# Side-chain recognition between a minibinder and the Mobiluncus tail terminator

The target is the tail terminator from Mobiluncus, possibly a single domain of it: MSDYPILEPVFIAFLQEKFPDVKIMLAPDEYTMGGGRFAGLTCRMLPVQGTSGFQATLDVDVFDIDRTRLMETAYEMIRLLYVGQNEGRFPHVSYLEVSSLPTLVRNPTPTQATRVASFAVDIAGHYRGA

The starting design is a minibinder of 84 residues: DLDDFYHDLLKELRKHLRKNGISDQIASKILKKFHKFFMFLQQFLKKKKDDDDDDDDDDDDDKDYEEKPKSALHRFFLILLKLV

Predicted starting complex, target first:
């Protein structure tokens, strides 16, 4: 019997391997702004009716005090996600495609040094063996 | 099993795209088309089985042979390879 894969751990492990200086984690309900480098991931999945397929969206929020490094990190994450997908590093995933390029989030708290950039990736895949 | 064939074909397609130096973004667009075709094929085959069940109580073993439409998958795979 096929089960939907749990995608977040796979992407977290992959990005953590590639960015050892950035803490890669599941997006919490609230972020603790400690001044370090980190990223939160959320993955929303929907089945494709009548198939063994699924669609998903991976939302990534990247945090850093250095604005330039923040944007470079976000774009590099996208590049490496494409490389990883095309190397078959993500089980059950057929393809991924960036749907929102990194965008700096307006800082609603001017005294806060940490900046945030967000990007999104569309994902599709299917279960193995049913 | 169709899912196993899809996984094997996807693996070989990725290998072929990398061997020919296809950019990662273009490779993902090609994989997207392959994925959509596979989803369509699953829906088509499911509808064909439902129609056969509604038609009669037929018990022939030819049904097993016809449940592997590998010519359609191979034709689509060959089209994708020609793009590379």
């Amino acid at each position: 019997m096929s089960d939907y894969p749990i995608l977040e751990p796979v992407f977290i492990a992959f990005l953590q391997e590639k960015f050892p200086d950035v803490k890669i984690m599941l997006a919490p309900d609230e972020y603790t702004m400690g001044g370090g480098r980190f990223a939160g991931l959320t993955c929303r999945m929907l089945p494709v009716q009548g198939t063994s397929g699924f669609q998903a969206t991976l939302d990534v929020d990247v945090f850093d005090i250095d604005r330039t490094r923040l944007m470079e990190t976000a774009y590099e994450m996208i590049r490496l996600l494409y490389v990883g997908q095309n190397e078959g590093r993500f089980p059950h995933v057929s393809y991924l495609e960036v749907s929102s390029l990194p965008t700096l989030v307006r800082n609603p708290t001017p005294t806060q040094a940490t900046r945030v950039a967000s990007f999104a990736v569309d994902i599709a895949g299917h279960y193995r063996g049913a | 099993d169709l899912d196993d064939f899809y996984h094997d074909l996807l693996k070989e397609l990725r290998k072929h795209l990398r061997k020919n130096g296809i950019s990662d973004q273009i490779a993902s667009k090609i994989l997207k088309k392959f994925h959509k075709f596979f989803m369509f094929l699953q829906q088509f085959l499911k509808k064909k089985k439902d129609d056969d069940d509604d038609d009669d109580d037929d018990d022939d073993d030819d049904k097993d042979y016809e449940e592997k439409p590998k010519s359609a998958l191979h034709r689509f795979f060959l089209i994708l390879l020609k793009l590379v």

The site has a strand surface at its centre, including target residues S94 to E97 and A124 to H126. On one side lies a helical patch bearing Y82, V83, Q85, N86 and E87, and on the other a loop running through G50, T51 and S52. The binder lays its first two helices across this site.

Every structure and every effect on binding described here is predicted by computation, and none is measured. Each trial alters the baseline, meaning the best design so far, and is judged against it.

## The first helix and the strand surface

Trial 1 makes Y6N in the binder's first helix, where the tyrosine hydrogen-bonds to target S94 and rests against target H126. The variant is predicted to bind more weakly and is set aside. It cannot be placed reliably on the target, perhaps because asparagine, though able to form hydrogen bonds, lacks the reach and broad face of the ring.

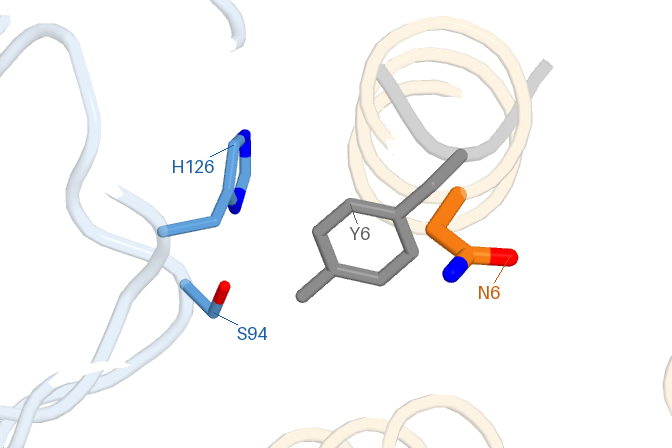
Y6N beside target S94 and H126, with the old side chain gray, the new one orange and the target's residues blue. The close-ups each come from a single predicted structure, whose polar contacts are dashed; the text goes by what most predictions agree on, which may be fewer bonds.

Trial 2 combines Y6S/R14D. Besides the same tyrosine, this replaces an arginine that hydrogen-bonds to the target backbone at Q85, V93 and S94 and lies against N86 and G88. Predicted affinity decreases, and the baseline stands. The binding geometry is again uncertain. Aspartate cannot donate hydrogen bonds to backbone carbonyls as arginine can, but its effect cannot be separated from the loss of the ring.

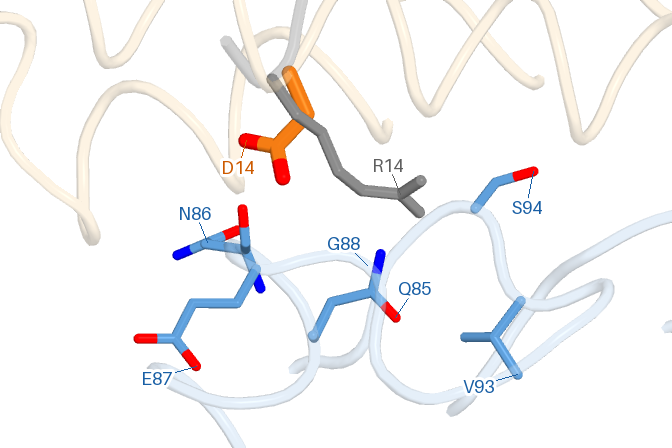
R14D laid onto the earlier design's pose, with target Q85, N86, E87, G88, V93 and S94.

Trial 3, D4E, lengthens an acidic side chain that only grazes target R128. The variant scores level with the baseline and is not adopted. Glutamate finds no lasting contact, which suggests that this position offers little direct recognition.

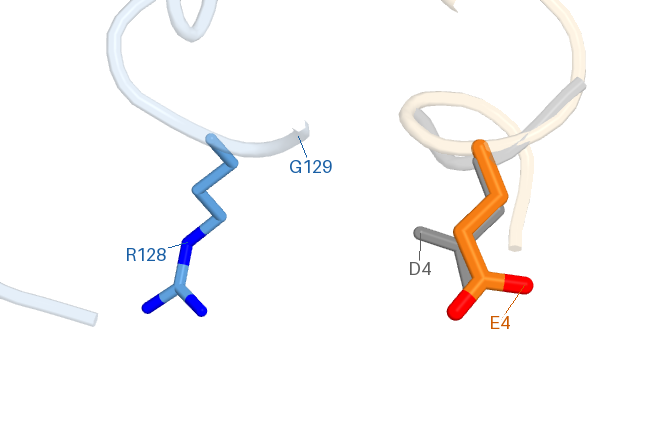
D4E near target R128 and G129.

## Both helices around the central strands

Trial 4 makes D1S/M39I. The binder's first residue has no stable partner, while M39, in the second helix, lies against target T51 and G53. Predicted affinity increases, and both substitutions enter the baseline. Binder S1 remains free and I39 keeps only the T51 contact, while hydrogen bonds from binder Y6 to target S94 and from binder Q43 to the target Q49 backbone disappear. These contacts do not explain the gain, and neither substitution can be credited alone.

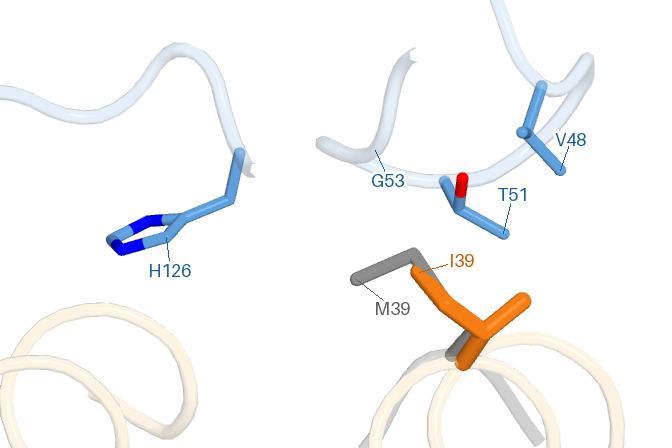
M39I among target V48, T51, G53 and H126.

Trial 5 makes K32M/H35I in the second helix. The lysine lies along target Y95 and forms a salt bridge with E97; the histidine hydrogen-bonds to target S94 and fits against S94, Y95, A124 and G125. The predicted loss is large, and both original residues stay. No dependable model of the complex emerges. The replacements can supply neither a salt bridge nor a side-chain hydrogen bond, so lost polar pairing is a plausible cause, although either position could be responsible.

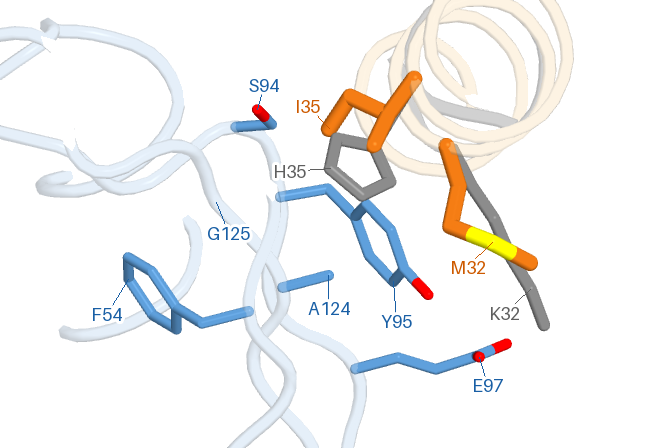
K32M/H35I laid onto the earlier design's pose, with target F54, S94, Y95, E97, A124 and G125.

Trial 6, L10H, replaces a first-helix leucine that touches target S94. The variant is predicted to bind more tightly and becomes the baseline. Histidine preserves the contact and adds a hydrogen bond to the S94 backbone, and binder Y6 regains its bond to that serine. Binder R14 exchanges its earlier backbone bonds for one to target N86. The likely advantage is that histidine satisfies a polar backbone group that leucine can only cover.

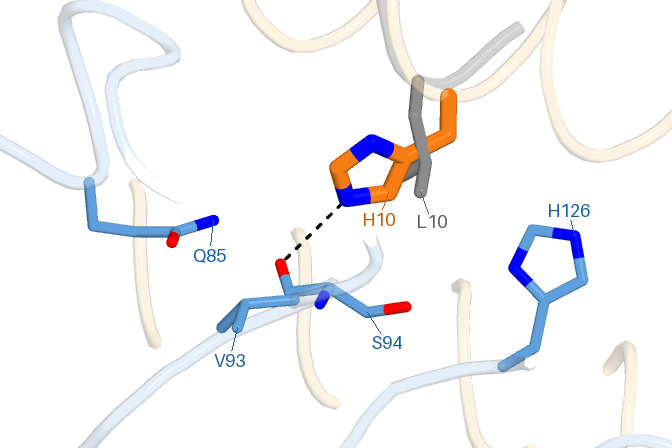
L10H with target Q85, V93, S94 and H126.

## The target's helical patch

Trial 7 makes R14K/F38L. The arginine now bonds to the target N86 backbone and lies against N86 and G88, while the phenylalanine meets target H126. The variant scores far below the baseline and is dropped. Its position on the target is unresolved. Lysine keeps the charge without arginine's flat array of donors, and leucine stays nonpolar without being aromatic; either difference may matter.

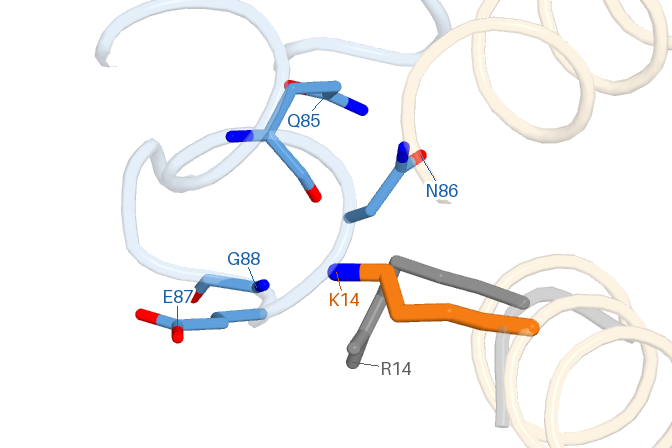
R14K laid onto the earlier design's pose, with target Q85, N86, E87 and G88.

Trial 8, S1N/R18N, alters the binder's free first residue and an arginine resting on target E87. Predicted affinity decreases sharply, so neither is kept. Binder N1 has no steady partner, N18 merely brushes target N86, and binder R14 loses its backbone bond to N86. Removing a long, positive side chain beside a glutamate is a reasonable explanation, though the trial does not isolate it.

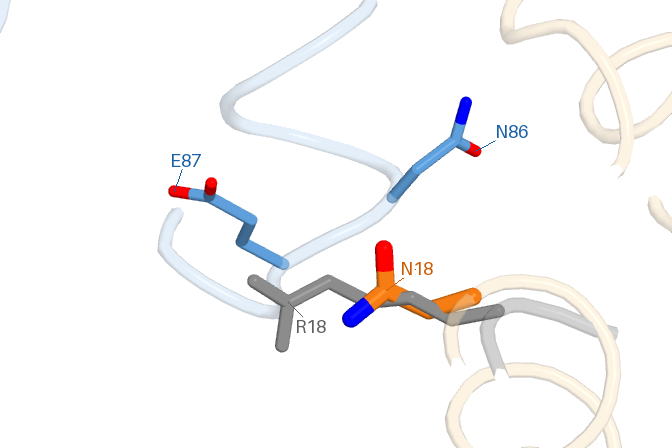
R18N beside target N86 and E87.

Trial 9 makes D24L/S28Q in the second helix. The aspartate sits against target Y82, V83 and N86, hydrogen-bonding to N86 through both side chain and backbone. The serine touches target Y82 and bonds to the L96 backbone. The variant is predicted to bind much more tightly, and the pair is carried forward.

Binder L24 covers the same residues without the hydrogen bonds. Binder Q28 keeps the L96 bond and spreads over target Y82, Q85 and Y95, while binder K29 gains a salt bridge to target E97. Leucine probably suits this partly nonpolar patch better than a carboxylate, which is costly to strip of water, and glutamine may fill space that serine leaves open. Their separate shares are unknown.

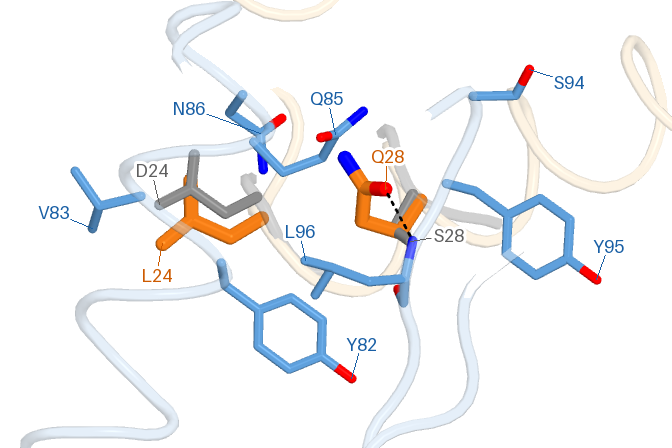
D24L/S28Q with target Y82, V83, Q85, N86, S94, Y95 and L96.

Trial 10 makes L2F/Q25V. The leucine has no persistent contact with the target, and the glutamine leans on target Y82. The result is a large predicted loss, leaving the baseline unchanged. Binder F2 stays unengaged and V25 still touches Y82, so the contacts offer no clear cause.

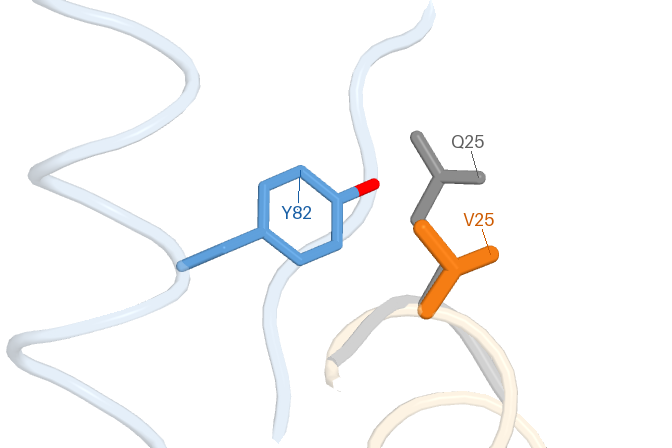
Q25V against target Y82.

## Along the second helix, between the target loop and Y82

Trial 11, Q43L, replaces a glutamine lying against target T51. By the model, the variant is less likely to bind, and it is not retained. Leucine touches target G50 and T51, binder H35 gains packing and a hydrogen bond with target H126, and binder I39 reaches target V48. The added contacts do not account for the result, a reminder that a fuller interface need not score higher.

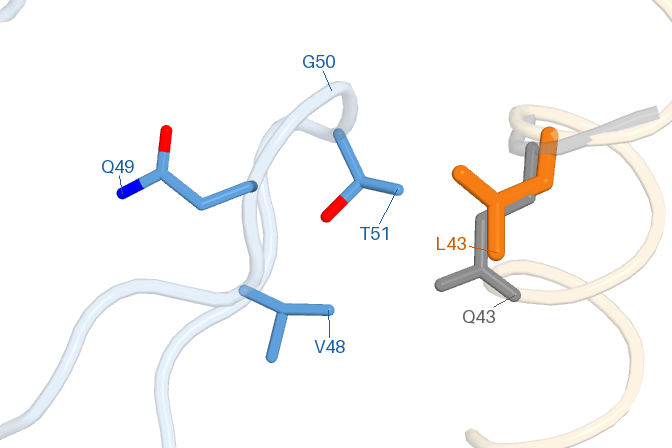
Q43L beside target V48, Q49, G50 and T51.

Trial 12 makes K46N/R75D. The lysine rests on target G50, whereas the arginine, in the binder's third helix, has no regular target partner. The variant scores far below the baseline and is discarded. Binder N46 hydrogen-bonds to the G50 backbone, and D75 remains unengaged. Reversing the charge at position 75 might disturb the binder itself, but the interface does not reveal the cause.

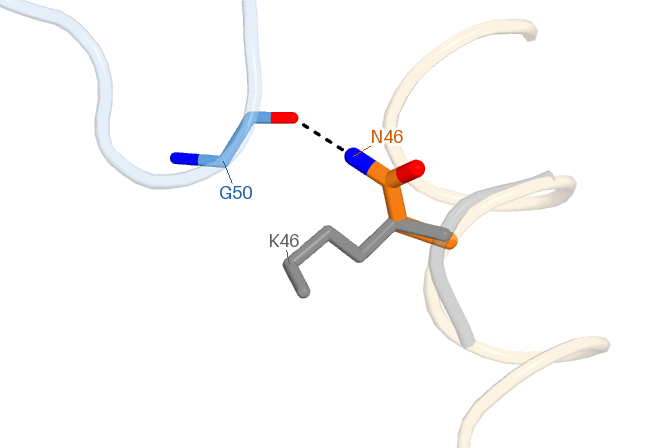
K46N beside target G50.

Trial 13, Q43L/L45I, again replaces the glutamine on target T51, together with a leucine that makes no sustained target contact. Predicted affinity decreases, and the baseline holds. Binder L43 still meets T51, and I45 finds no partner. The outcome resembles that of Q43L alone, with no evident explanation in the contacts.

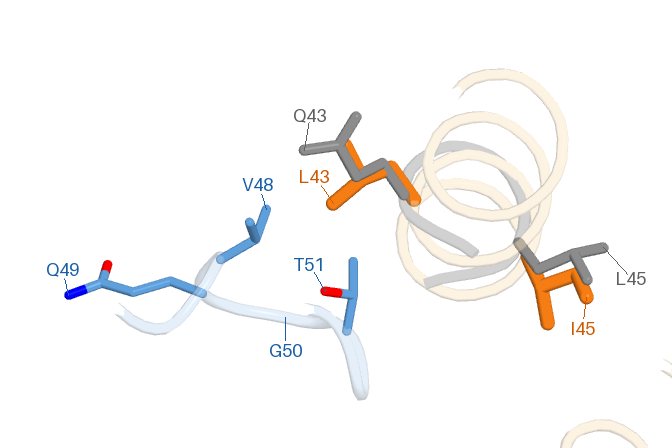
Q43L/L45I with target V48, Q49, G50 and T51.

Trial 14 makes Q25V alone, at the glutamine that leans on target Y82. The variant is predicted to bind much more weakly, so glutamine stays. Valine still touches Y82, while binder F38 loses target H126 and binder D3 picks up target R128. This substitution is enough to produce a loss like that of trial 10. Short, β-branched valine may cover the ring less well or favor the helix less than glutamine does.

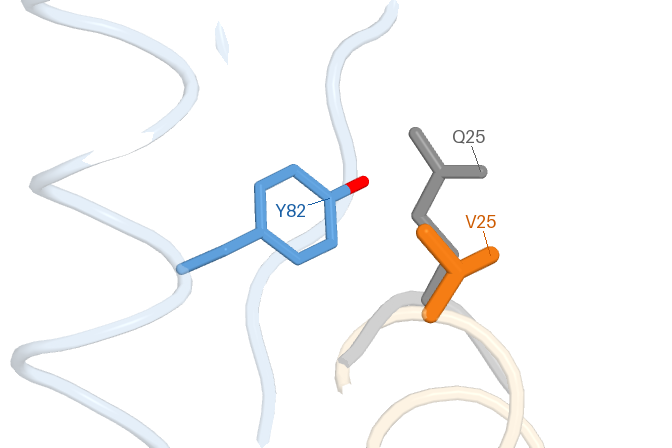
Q25V next to target Y82.

Trial 15, K46N/P69A, changes the lysine on target G50 and a third-helix proline outside the interface. Predicted affinity is essentially unchanged, and the pair is not adopted. Binder N46 only skims G50, and binder D3 gains a hydrogen bond to target H126. Tolerance of K46N here points toward R75D as the liability in trial 12, although neither is tested alone.

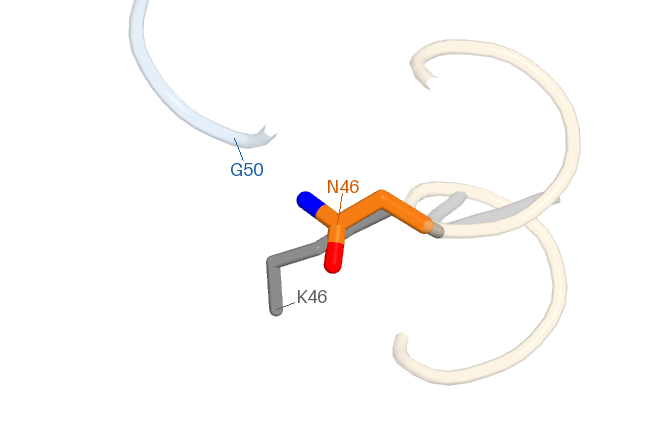
K46N near target G50.

Trial 16, Q43L/D58G, changes the glutamine on target T51 and a binder loop residue with no settled target contact. The variant scores about even with the baseline, which is retained. Binder L43 stays on T51 and G58 is free. Binder I39 reaches target V48 and H126, while binder H35 gains contact with H126 but loses its bond to target S94. Glycine may offset a cost of L43, but the contacts do not show how.

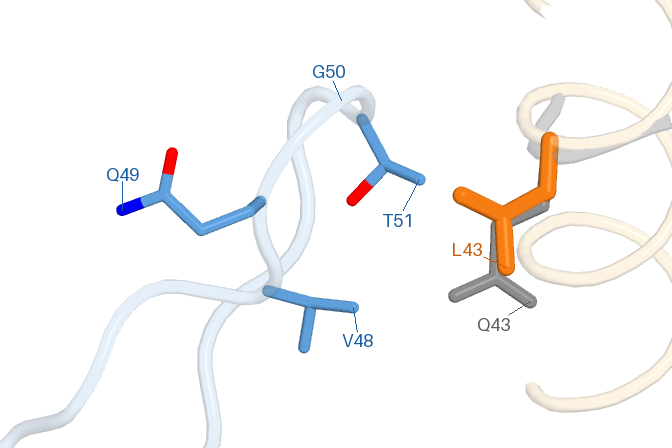
Q43L with target V48, Q49, G50 and T51.

## The polar rim

Trial 17, R18K, replaces an arginine that, in this baseline, both rests on target E87 and forms a salt bridge with it. There is no clear predicted gain or loss, and arginine remains. Lysine makes only glancing contact with target N86 and E87. Taken with trial 8, this suggests that a long, positive side chain matters more than one particular salt bridge.

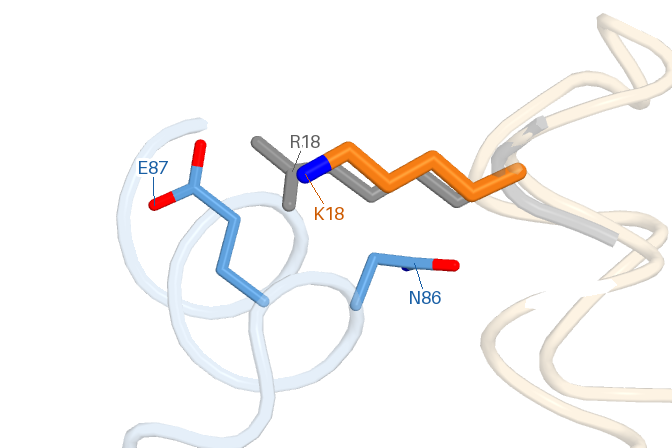
R18K beside target N86 and E87.

Trial 18 repeats D4E on the present baseline, where the aspartate lightly touches target G129. Predicted affinity decreases, and aspartate is kept. Glutamate again has no lasting partner, leaving the loss unexplained. The contrast with trial 3 suggests that the effect of a conservative substitution can depend on the surrounding design.

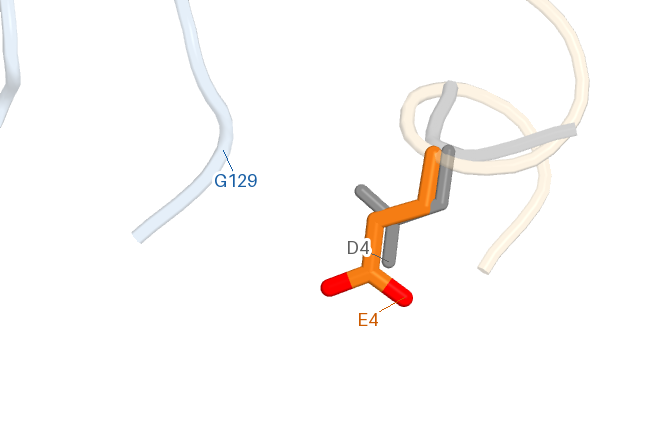
D4E near target G129.

Trial 19, K36H, replaces a second-helix lysine that just reaches target Y95. The variant is predicted to bind about as tightly as the baseline and is not carried forward. Histidine forms a hydrogen bond to Y95, which may do little more than replace bonds to water.

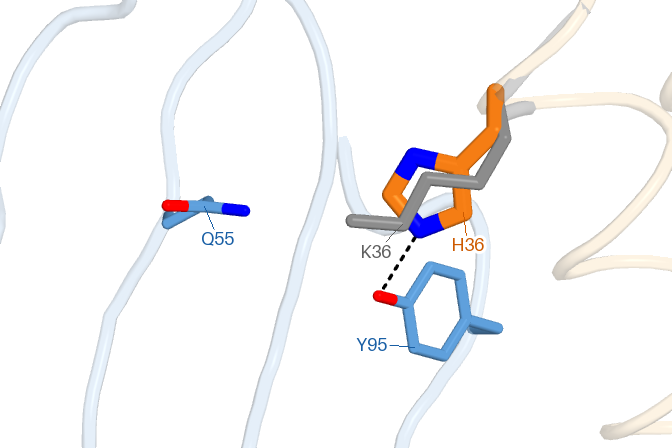
K36H with target Q55 and Y95.

## The interface as a whole

The best design is the baseline set in trial 9. It carries D1S/L10H/D24L/S28Q/M39I, has a confidently modelled interface, and is predicted to bind much more tightly than the starting design.

Its sequence is: SLDDFYHDLHKELRKHLRKNGISLQIAQKILKKFHKFFIFLQQFLKKKKDDDDDDDDDDDDDKDYEEKPKSALHRFFLILLKLV

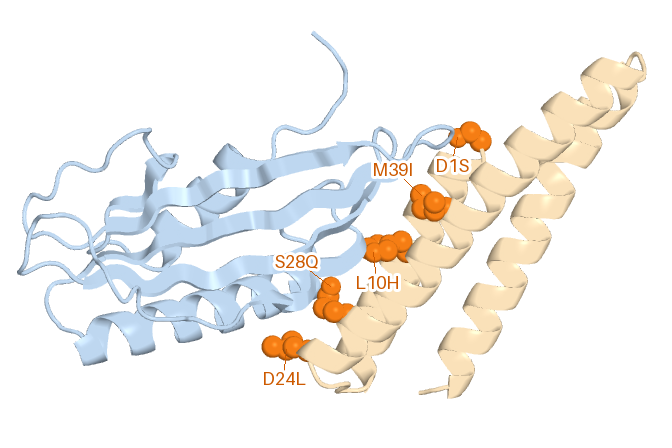
The final complex, with the target pale blue, the binder pale orange and side chains that differ from the start as orange spheres.

On the central strands, the predictions favor side chains that combine packing with polar recognition. Binder Y6, H10 and H35 all hydrogen-bond to target S94, binder Y6 and F38 meet target H126, and binder K29 and K32 pair with target E97. Single substitutions support tyrosine at 6 and histidine at 10; the case for K32, H35 and F38 rests on paired changes.

At the helical patch, they favor nonpolar L24 together with Q28, which reaches the target backbone, and glutamine over valine at binder position 25. Binder R14 appears worth preserving beside target N86, while either arginine or lysine serves at 18. Along the target loop, the favored design uses D3 and Q42 to hydrogen-bond to target S52, I39 and Q43 to cover T51, and the apparently replaceable K46 to meet G50.

The predictions discourage shortening binder Y6, making positions 32 and 35 both nonpolar, and introducing Q25V, and they cast doubt on R75D. Added contacts at the margins, such as those of Q43L or K36H, bring no predicted gain.